# Side-chain changes in a nanobody against an acyl carrier protein

The target was an acyl carrier protein from Fundidesulfovibrio, possibly a single domain of it.

Target sequence: MSQKNMDDLTAFIGQTLRSGTLGPDAGMGRTRGWDSLAHVNLILALETWAGVPVPPELMGELTTVEALASWLRAQGVLAQ

Starting nanobody (VHH), numbered sequentially along the chain: QVQLVETGGGLVQPGGSLKLSCAASGSIFIIIFMGWYRQAPGKQRELVATMLGDIPDISEDSVKGRFTISRDNAKNTVYLQMNSLKPEDTAVYYCNALIYSGGYGMYWGQGTQVTVSS

Predicted complex (target, then binder):
């Protein structure tokens, strides 16, 4: 079983958003190109990348790199 | 099958107001995201406002302070209140929604014309 790390996550987000380098405070409404529509597309892509479904009710809560990381760790997808 | 229907368009004078509605109907579903887009003649379609869950956002700078997005979950309807309308707001307004019903689906309405002219 291959776990992903923070570098994998930030690379995925950057590629999906077609953004530059992501800072530690990156998130929807804070990061250029990370508006609500981009976020929806990011979460849909995340399901494929992580191999786990994202519950619909979390769409509006997993809006930062930190929130995504915390959730993915809880799913066993992201290494500590 | 889910259908989106826009209403509330029309002809209005500069400075006037209109309230657009986008109503979703069909099978059992949850509206995850809804957006209002507009397309003026000869221009690309542009995102105006979004509602992600209960989080509103006005995406187009030129309408900030004049447009407000809101939702009524009981009616599965999202609204765009447009105040202080200007001729440059003239466009066909479309709603778009990401809806969950055993899976995600993206839907578009047919559009409603807004014309701002004296």
């Amino acid at each position: 079983m291959s776990q992903k790390n923070m570098d994998d996550l930030t690379a995925f987000i950057g590629q999906t958003l077609r953004s530059g380098t992501l800072g530690p405070d990156a998130g929807m409404g804070r990061t250029r190109g990370w508006d609500s529509l981009a976020h929806v597309n990011l979460i849909l892509a995340l399901e494929t990348w992580a191999g786990v479904p994202v519950p619909p009710e979390l769409m509006g809560e997993l809006t930062t790199v930190e929130a995504l990381a915390s959730w993915l760790r809880a799913q066993g997808v992201l290494a500590q | 099958q889910v259908q989106l229907v826009e209403t509330g368009g029309g002809l209005v004078q500069p400075g006037g107001s209109l309230k657009l509605s986008c109503a979703a109907s069909g099978s059992i579903f949850i509206i995850i995201f809804m957006g209002w887009y507009r397309q003026a003649p000869g221009k690309q379609r542009e995102l105006v406002a979004t509602m992600l869950g209960d989080i509103p956002d006005i995406s187009e700078d030129s309408v900030k302070g004049r447009f407000t997005i809101s939702r009524d979950n009981a009616k599965n309807t999202v609204y765009l209140q447009m105040n202080s309308l200007k001729p440059e707001d003239t466009a066909v307004y479309y709603c778009n929604a990401l809806i969950y019903s055993g899976g995600y689906g993206m839907y578009w309405g047919q559009g409603t014309q807004v014309t701002v002219s004296s």

Nothing was measured in the laboratory; all structures and effects on binding are a model's predictions.

## The surfaces around target Ser36 and Pro56

Trial 1 made the changes I32L/D57E and scored above the starting design. In CDR2, binder Asp57 had only grazed target Ser36, whereas glutamate, one carbon longer, formed a hydrogen bond with it. In CDR1, Leu32 kept isoleucine's contact with target Pro56 but lost Met59, while CDR3's Leu98 gained contact with target Leu44. The hydrogen bond was a plausible source of the gain, though neither change was tested alone. Both were carried forward.

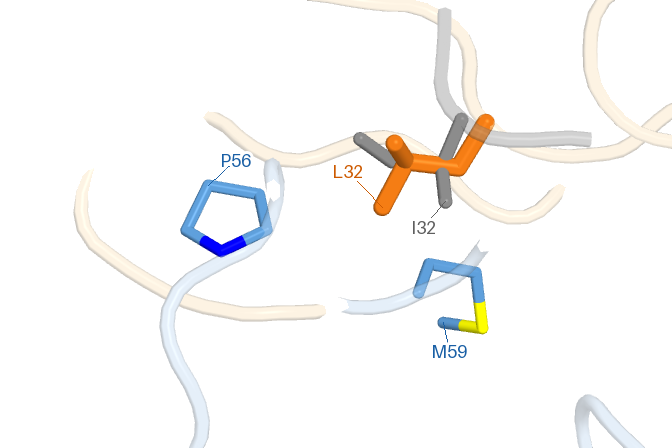
I32L beside target Pro56 and Met59, with the old side chain in gray, the new one in orange and target residues in blue. The close-ups each come from a single predicted structure, whose polar contacts are dashed; the text counts only contacts that most of the models share.

Trial 2, Y104L/M106F in CDR3, underperformed the best design so far in silico and was dropped. Tyr104 had lain against target Leu44, Glu47, Pro56 and Met59 and hydrogen-bonded to the backbone of Val54, a loop residue. The smaller leucine merely brushed Leu44. Binder Phe106 sat more firmly against Leu44 than methionine had, but Leu98 lost its contact there. A ring at 106 apparently could not replace the broad coverage of the ring at 104.

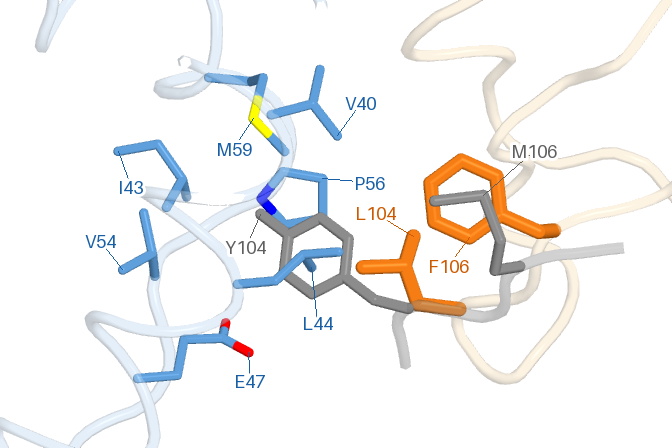
Y104L/M106F with target residues including Leu44, Glu47, Val54, Pro56 and Met59.

In trial 3, L52N/Y104Q scored far below the best design so far. CDR2's Leu52 had rested against target Met28 and Ser36, so the pair put polar amides in place of both an aliphatic contact and the broad tyrosine contact. Lost nonpolar surface was a likely cause, but the variant could not be placed reliably on the target, leaving its contacts unknown.

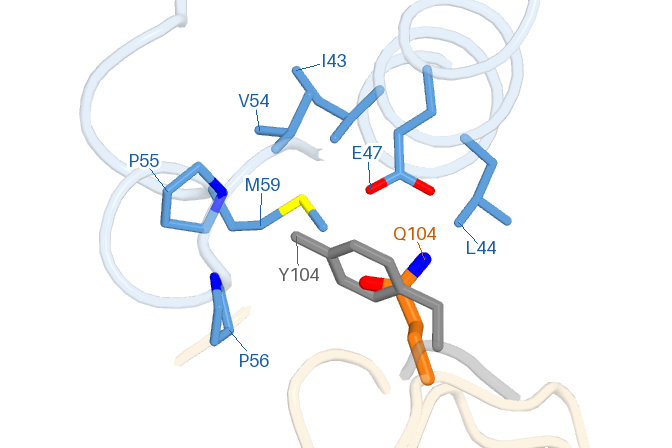
Y104Q laid onto the earlier design's pose, near target Leu44, Glu47, Val54, Pro56 and Met59.

## CDR1 and the target's helices

Trial 4 introduced I30R/M34S, which was expected to enhance affinity over the best design so far. Binder Ile30 had made only glancing contact with target Pro56. Arginine, long and positively charged, formed a salt bridge with the neighboring target Glu57. Binder position 34 had no steady target contact before or after, so the salt bridge was the more evident explanation, although an indirect effect of Ser34 remained possible. Both changes were kept.

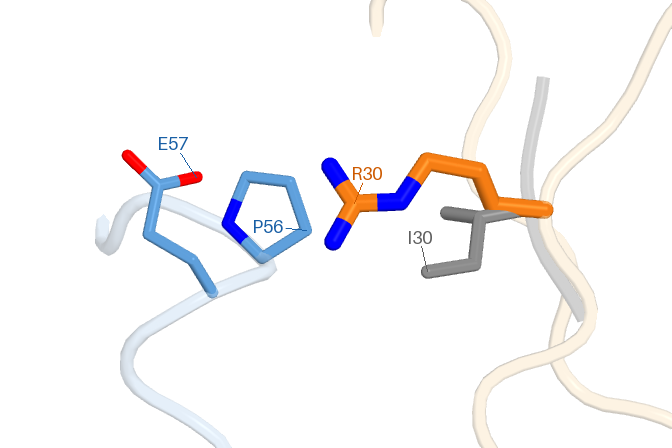
I30R beside target Pro56 and Glu57.

With F33D/L52H, trial 5 fell far below the best design so far in silico. Binder Phe33 had covered Ser36, Leu37 and Val40 on a target helix, and Leu52 had met target Met28 and Ser36. The model found no dependable arrangement for the variant. Burying aspartate against a largely nonpolar patch is generally costly, and the more polar histidine may have added to the loss.

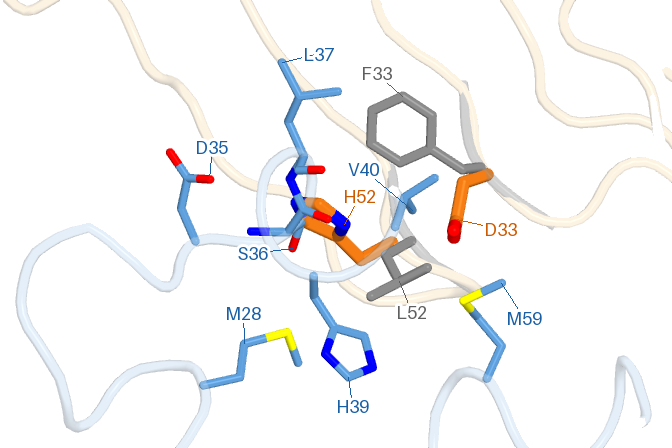
F33D/L52H laid onto the earlier design's pose, near target Met28, Ser36, Leu37 and Val40.

Trial 6 tested F33M/Y104F, a pair expected to reduce affinity greatly. Binder Met33 still touched target Ser36, Leu37 and Val40. Phe104 retained most of tyrosine's neighbors but lost target Val54, including the backbone hydrogen bond that required the hydroxyl. Either that loss or the exchange of a rigid ring for a flexible chain at 33 could have mattered, and this trial could not separate them.

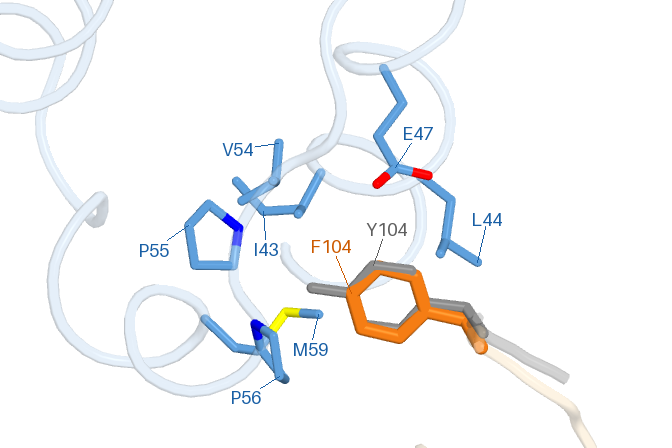
Y104F among target residues including Leu44, Glu47, Val54, Pro56 and Met59.

## The interface rim and the patch at target Ser36

Trial 7, I31L/M106E, scored below the best design so far. Neither side chain at CDR1 position 31 engaged the target steadily. Glu106 gave up methionine's light touch on target Val40, and binder Leu98 again lost target Leu44. Both variants that replaced Met106 lost this contact, suggesting that the methionine might help to hold CDR3 in shape.

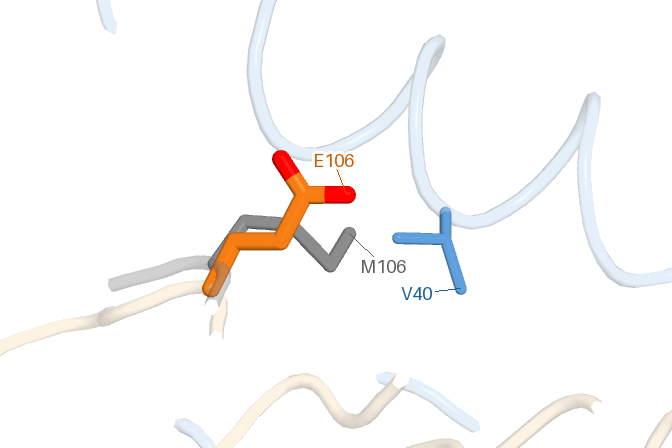
M106E beside target Val40.

The changes in trial 8 were F33L/E57R, and the variant underperformed by a wide margin in silico. Binder Glu57 had hydrogen-bonded to both the side chain and the backbone of target Ser36, despite lying near the negatively charged Asp35. Arginine might seem a better neighbor for an aspartate, but its side chain donates hydrogen bonds where glutamate accepts them. With the Phe33 ring also gone and no trustworthy model of the complex, the cause stayed uncertain.

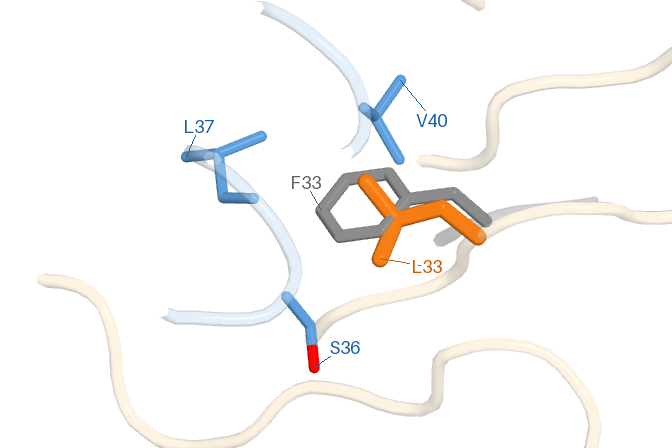
F33L beside target Ser36, Leu37 and Val40.

Trial 9 combined I28S/G105R and outperformed the best design so far in silico. Neither position, in CDR1 and CDR3 respectively, made steady contact with the target before or after, so the contacts did not explain the gain. Removing a hydrophobic side chain or replacing a flexible glycine can alter a loop's behavior, but that was conjecture here. Both changes were carried forward.

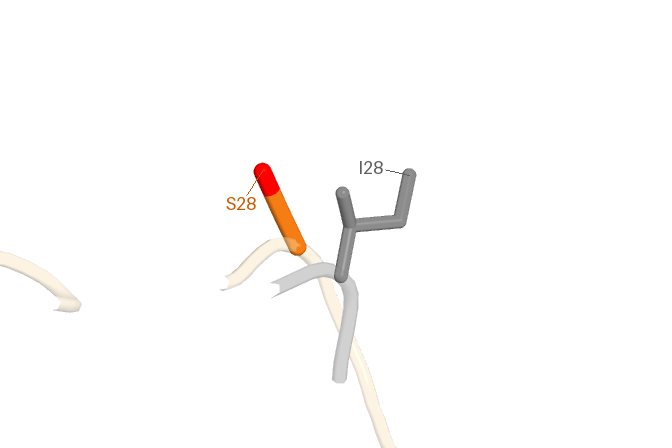
I28S, with no target residue close enough to be drawn.

In trial 10, F33Y/E57H scored far below the best design so far. Binder Tyr33 covered the same target residues as phenylalanine, namely Ser36, Leu37 and Val40. His57, however, made no lasting contact, and the hydrogen bonds to target Ser36 disappeared. Their loss was the most visible explanation, although the added hydroxyl at 33 may also have suited the nonpolar patch poorly.

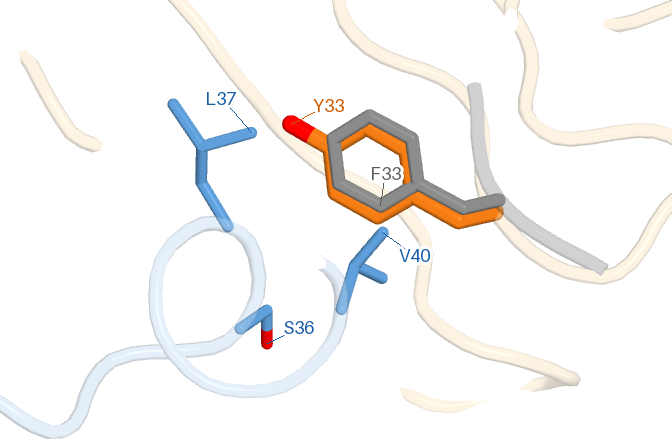
F33Y beside target Ser36, Leu37 and Val40.

## CDR1 and CDR2 around target Val40 and Met59

Trial 11 made the changes L32V/F33L, which were expected to reduce affinity. Binder Val32 touched target Met59 instead of Pro56, and Leu33 held only Val40, giving up Ser36 and Leu37. Binder Leu52 gained target His39 and Met59, but Arg30's salt bridge with target Glu57 became a simple contact. In CDR3, Leu98 lost target Leu44 and Tyr104 lost target Glu47. The smaller side chains seemed to let the whole binder settle differently.

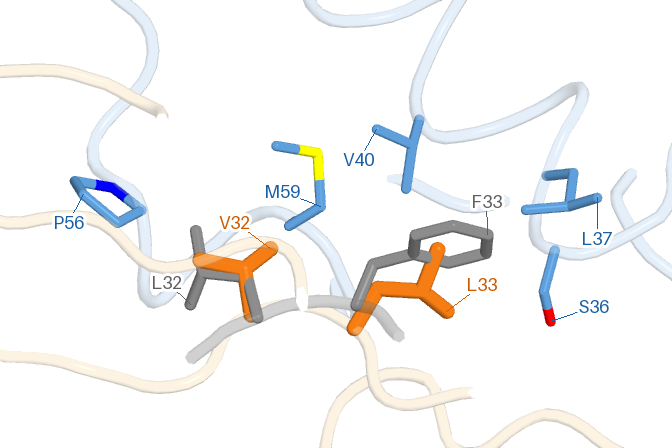
L32V/F33L with target Ser36, Leu37, Val40, Pro56 and Met59.

I31L/L32I, in trial 12, scored about level with the best design so far and was not adopted. Binder position 31 still had no steady partner, and Ile32 exchanged target Pro56 for Met59. Since restoring the original isoleucine had little apparent cost, D57E looked the likelier contributor to the gain in trial 1.

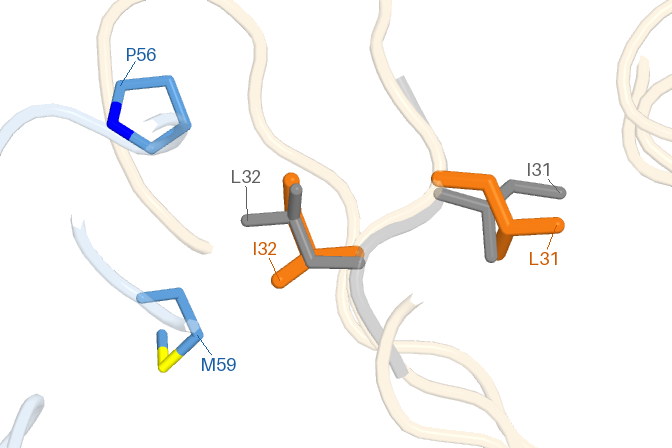
I31L/L32I with target Pro56 and Met59.

Trial 13 altered CDR2 with T50S/L52V and underperformed heavily in silico. Ser50 formed a hydrogen bond with target Ser36, which threonine had only skimmed, and Val52 kept target Met28 and Ser36 while adding Met59. Binder Leu32, Ile55 and Glu57 gained target Met59, Met28 and Asp35, respectively. Yet binder Leu98 lost target Leu44, and Tyr104 lost target Glu47 and Met59. The smaller residues may have drawn CDR2 inward at the expense of CDR3, an example of how added contacts can accompany a poorer prediction.

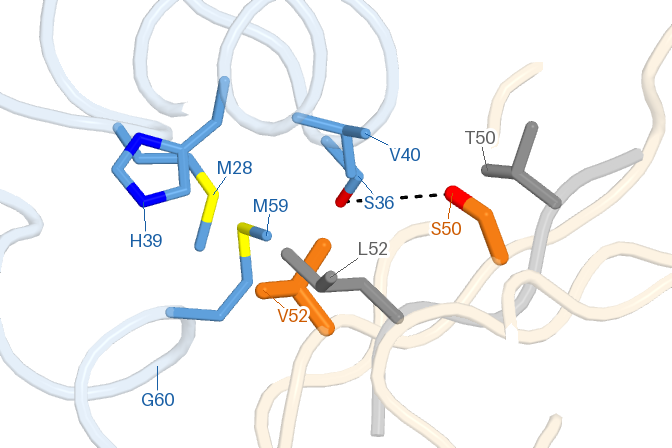
T50S/L52V with target residues including Met28, Ser36 and Met59.

For trial 14, the pair F33N/I55N was expected to reduce affinity sharply. Binder Ile55, in CDR2, had made no steady target contact, whereas Phe33 had covered target Ser36, Leu37 and Val40. The variant's position on the target was too uncertain to interpret, but exchanging that ring for a small polar amide was the more probable cause.

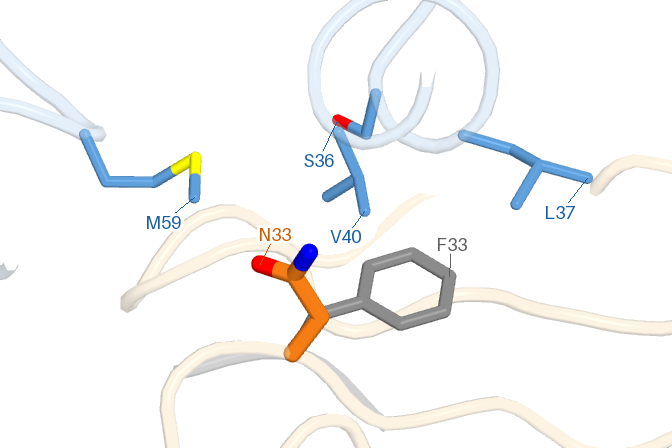
F33N laid onto the earlier design's pose, near target Ser36, Leu37, Val40 and Met59.

## The target face from Ser36 to Glu47

Trial 15, L32M/Y104F, roughly matched the best design so far in silico and was not kept. Binder Met32 touched both Pro56 and Met59 on the target, and Leu52 also gained Met59. Phe104 lost the backbone hydrogen bond but lay against target Leu44, Glu47, Val54, Pro56 and Met59. The ring therefore seemed more important than its hydroxyl. This pointed to F33M as the main liability in trial 6, although Met32 could have offset a cost here.

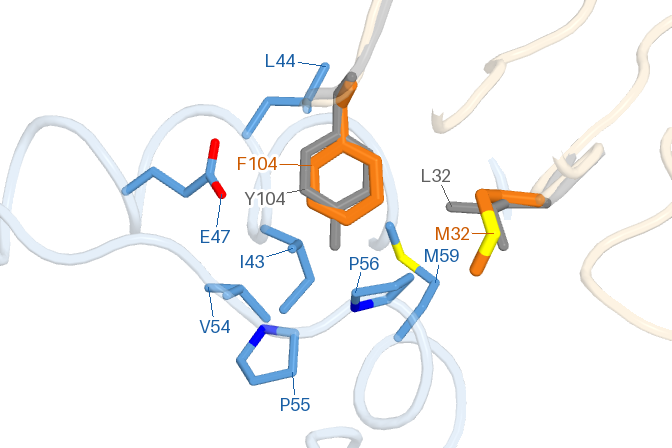
L32M/Y104F with target residues including Leu44, Glu47, Val54, Pro56 and Met59.

In trial 16, the CDR3 changes L98M/Y104R scored far below the best design so far. Arg104 formed a salt bridge with target Glu47 but surrendered tyrosine's other contacts, and Met98 touched target Val40 instead of Leu44. Binder Leu52 gained target His39 and Gly60, Ile55 gained target Met28, and binder Glu57 fitted less snugly against target Ser36. The salt bridge apparently could not repay the lost packing, whereas the one in trial 4 had replaced only a marginal contact.

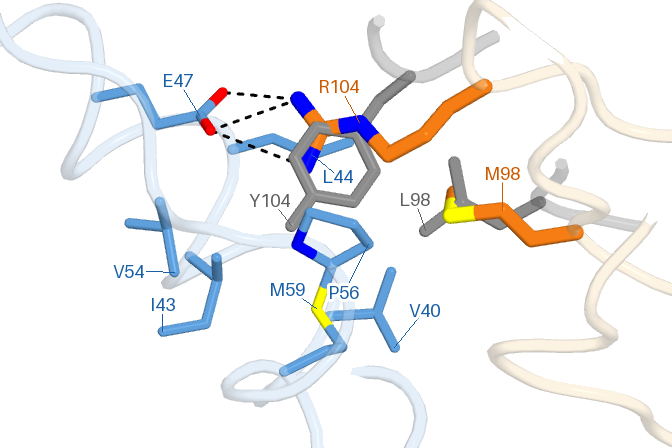
L98M/Y104R with target residues including Val40, Leu44, Glu47, Pro56 and Met59.

Trial 17 changed the same positions with L98I/Y104L and greatly underperformed in silico. Binder Leu98 and Tyr104 had both leaned on target Leu44, and no reliable complex emerged without them. As in trial 2, a hydrophobic side chain alone seemed insufficient at 104. Isoleucine, which branches nearer the backbone than leucine, may also have fitted poorly at 98.

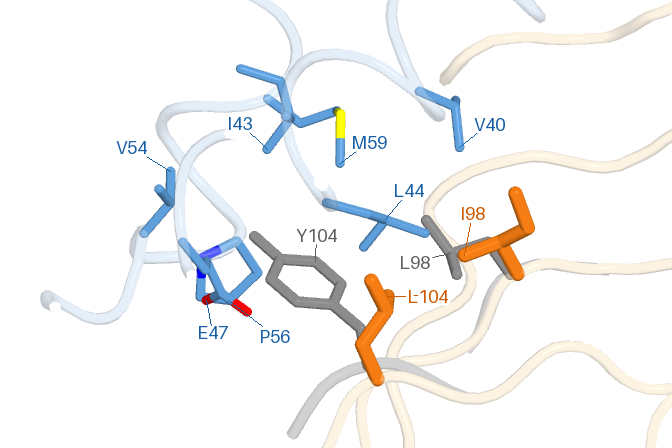
L98I/Y104L laid onto the earlier design's pose, near target Val40, Leu44, Glu47, Pro56 and Met59.

With F33Q/E57N, trial 18 scored far below the best design so far. Glutamine removed the binder's ring facing target Leu37 and Val40, while asparagine was shorter than the glutamate that had reached target Ser36 and lacked its charge. Either could have harmed the fit, but the model gave no credible placement from which to judge.

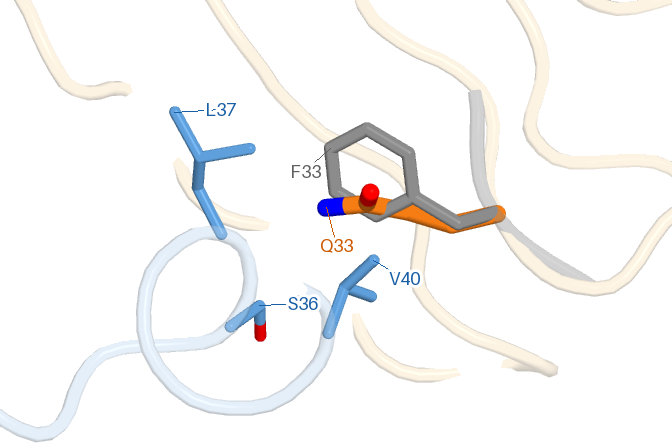
F33Q beside target Ser36, Leu37 and Val40.

## The whole interface

The best design overall came from trial 9. It carried I28S/I30R/I32L/M34S/D57E/G105R, scored far above the starting design and had a confidently predicted interface.

Final sequence: QVQLVETGGGLVQPGGSLKLSCAASGSSFRILFSGWYRQAPGKQRELVATMLGDIPEISEDSVKGRFTISRDNAKNTVYLQMNSLKPEDTAVYYCNALIYSGGYRMYWGQGTQVTVSS

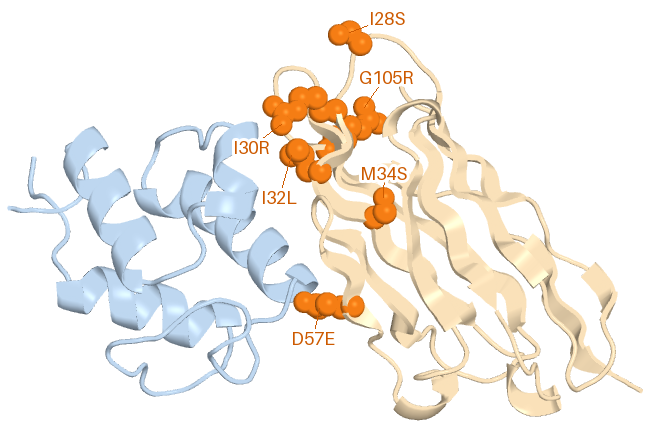
The final complex, with the target in pale blue, the binder in pale orange and the side chains that differ from the start as orange spheres.

The predictions favored a binder built around two aromatic residues. Phe33 covered target Ser36, Leu37 and Val40, and every variant replacing it fared worse, though always alongside a second change. Position 104 favored a ring spanning target Leu44, Glu47, Pro56 and Met59, with tyrosine retained and phenylalanine tolerated in one pairing. Binder Leu52 against target Met28 and Leu98 against target Leu44 were best left in place, while position 32 appeared to accept leucine, isoleucine or methionine. Framework Leu47 and CDR3's Tyr100 touched target Leu37 and Pro56, respectively, but were never varied.

Around this core, the predictions favored long polar side chains that reached a partner: binder Glu57 to target Ser36, and binder Arg30 to target Glu57. They disfavored variants that put polar or aliphatic residues in place of either ring, shrank Leu52 or made it polar, replaced Met106, or gained a hydrogen bond or salt bridge at the cost of the existing CDR3 packing.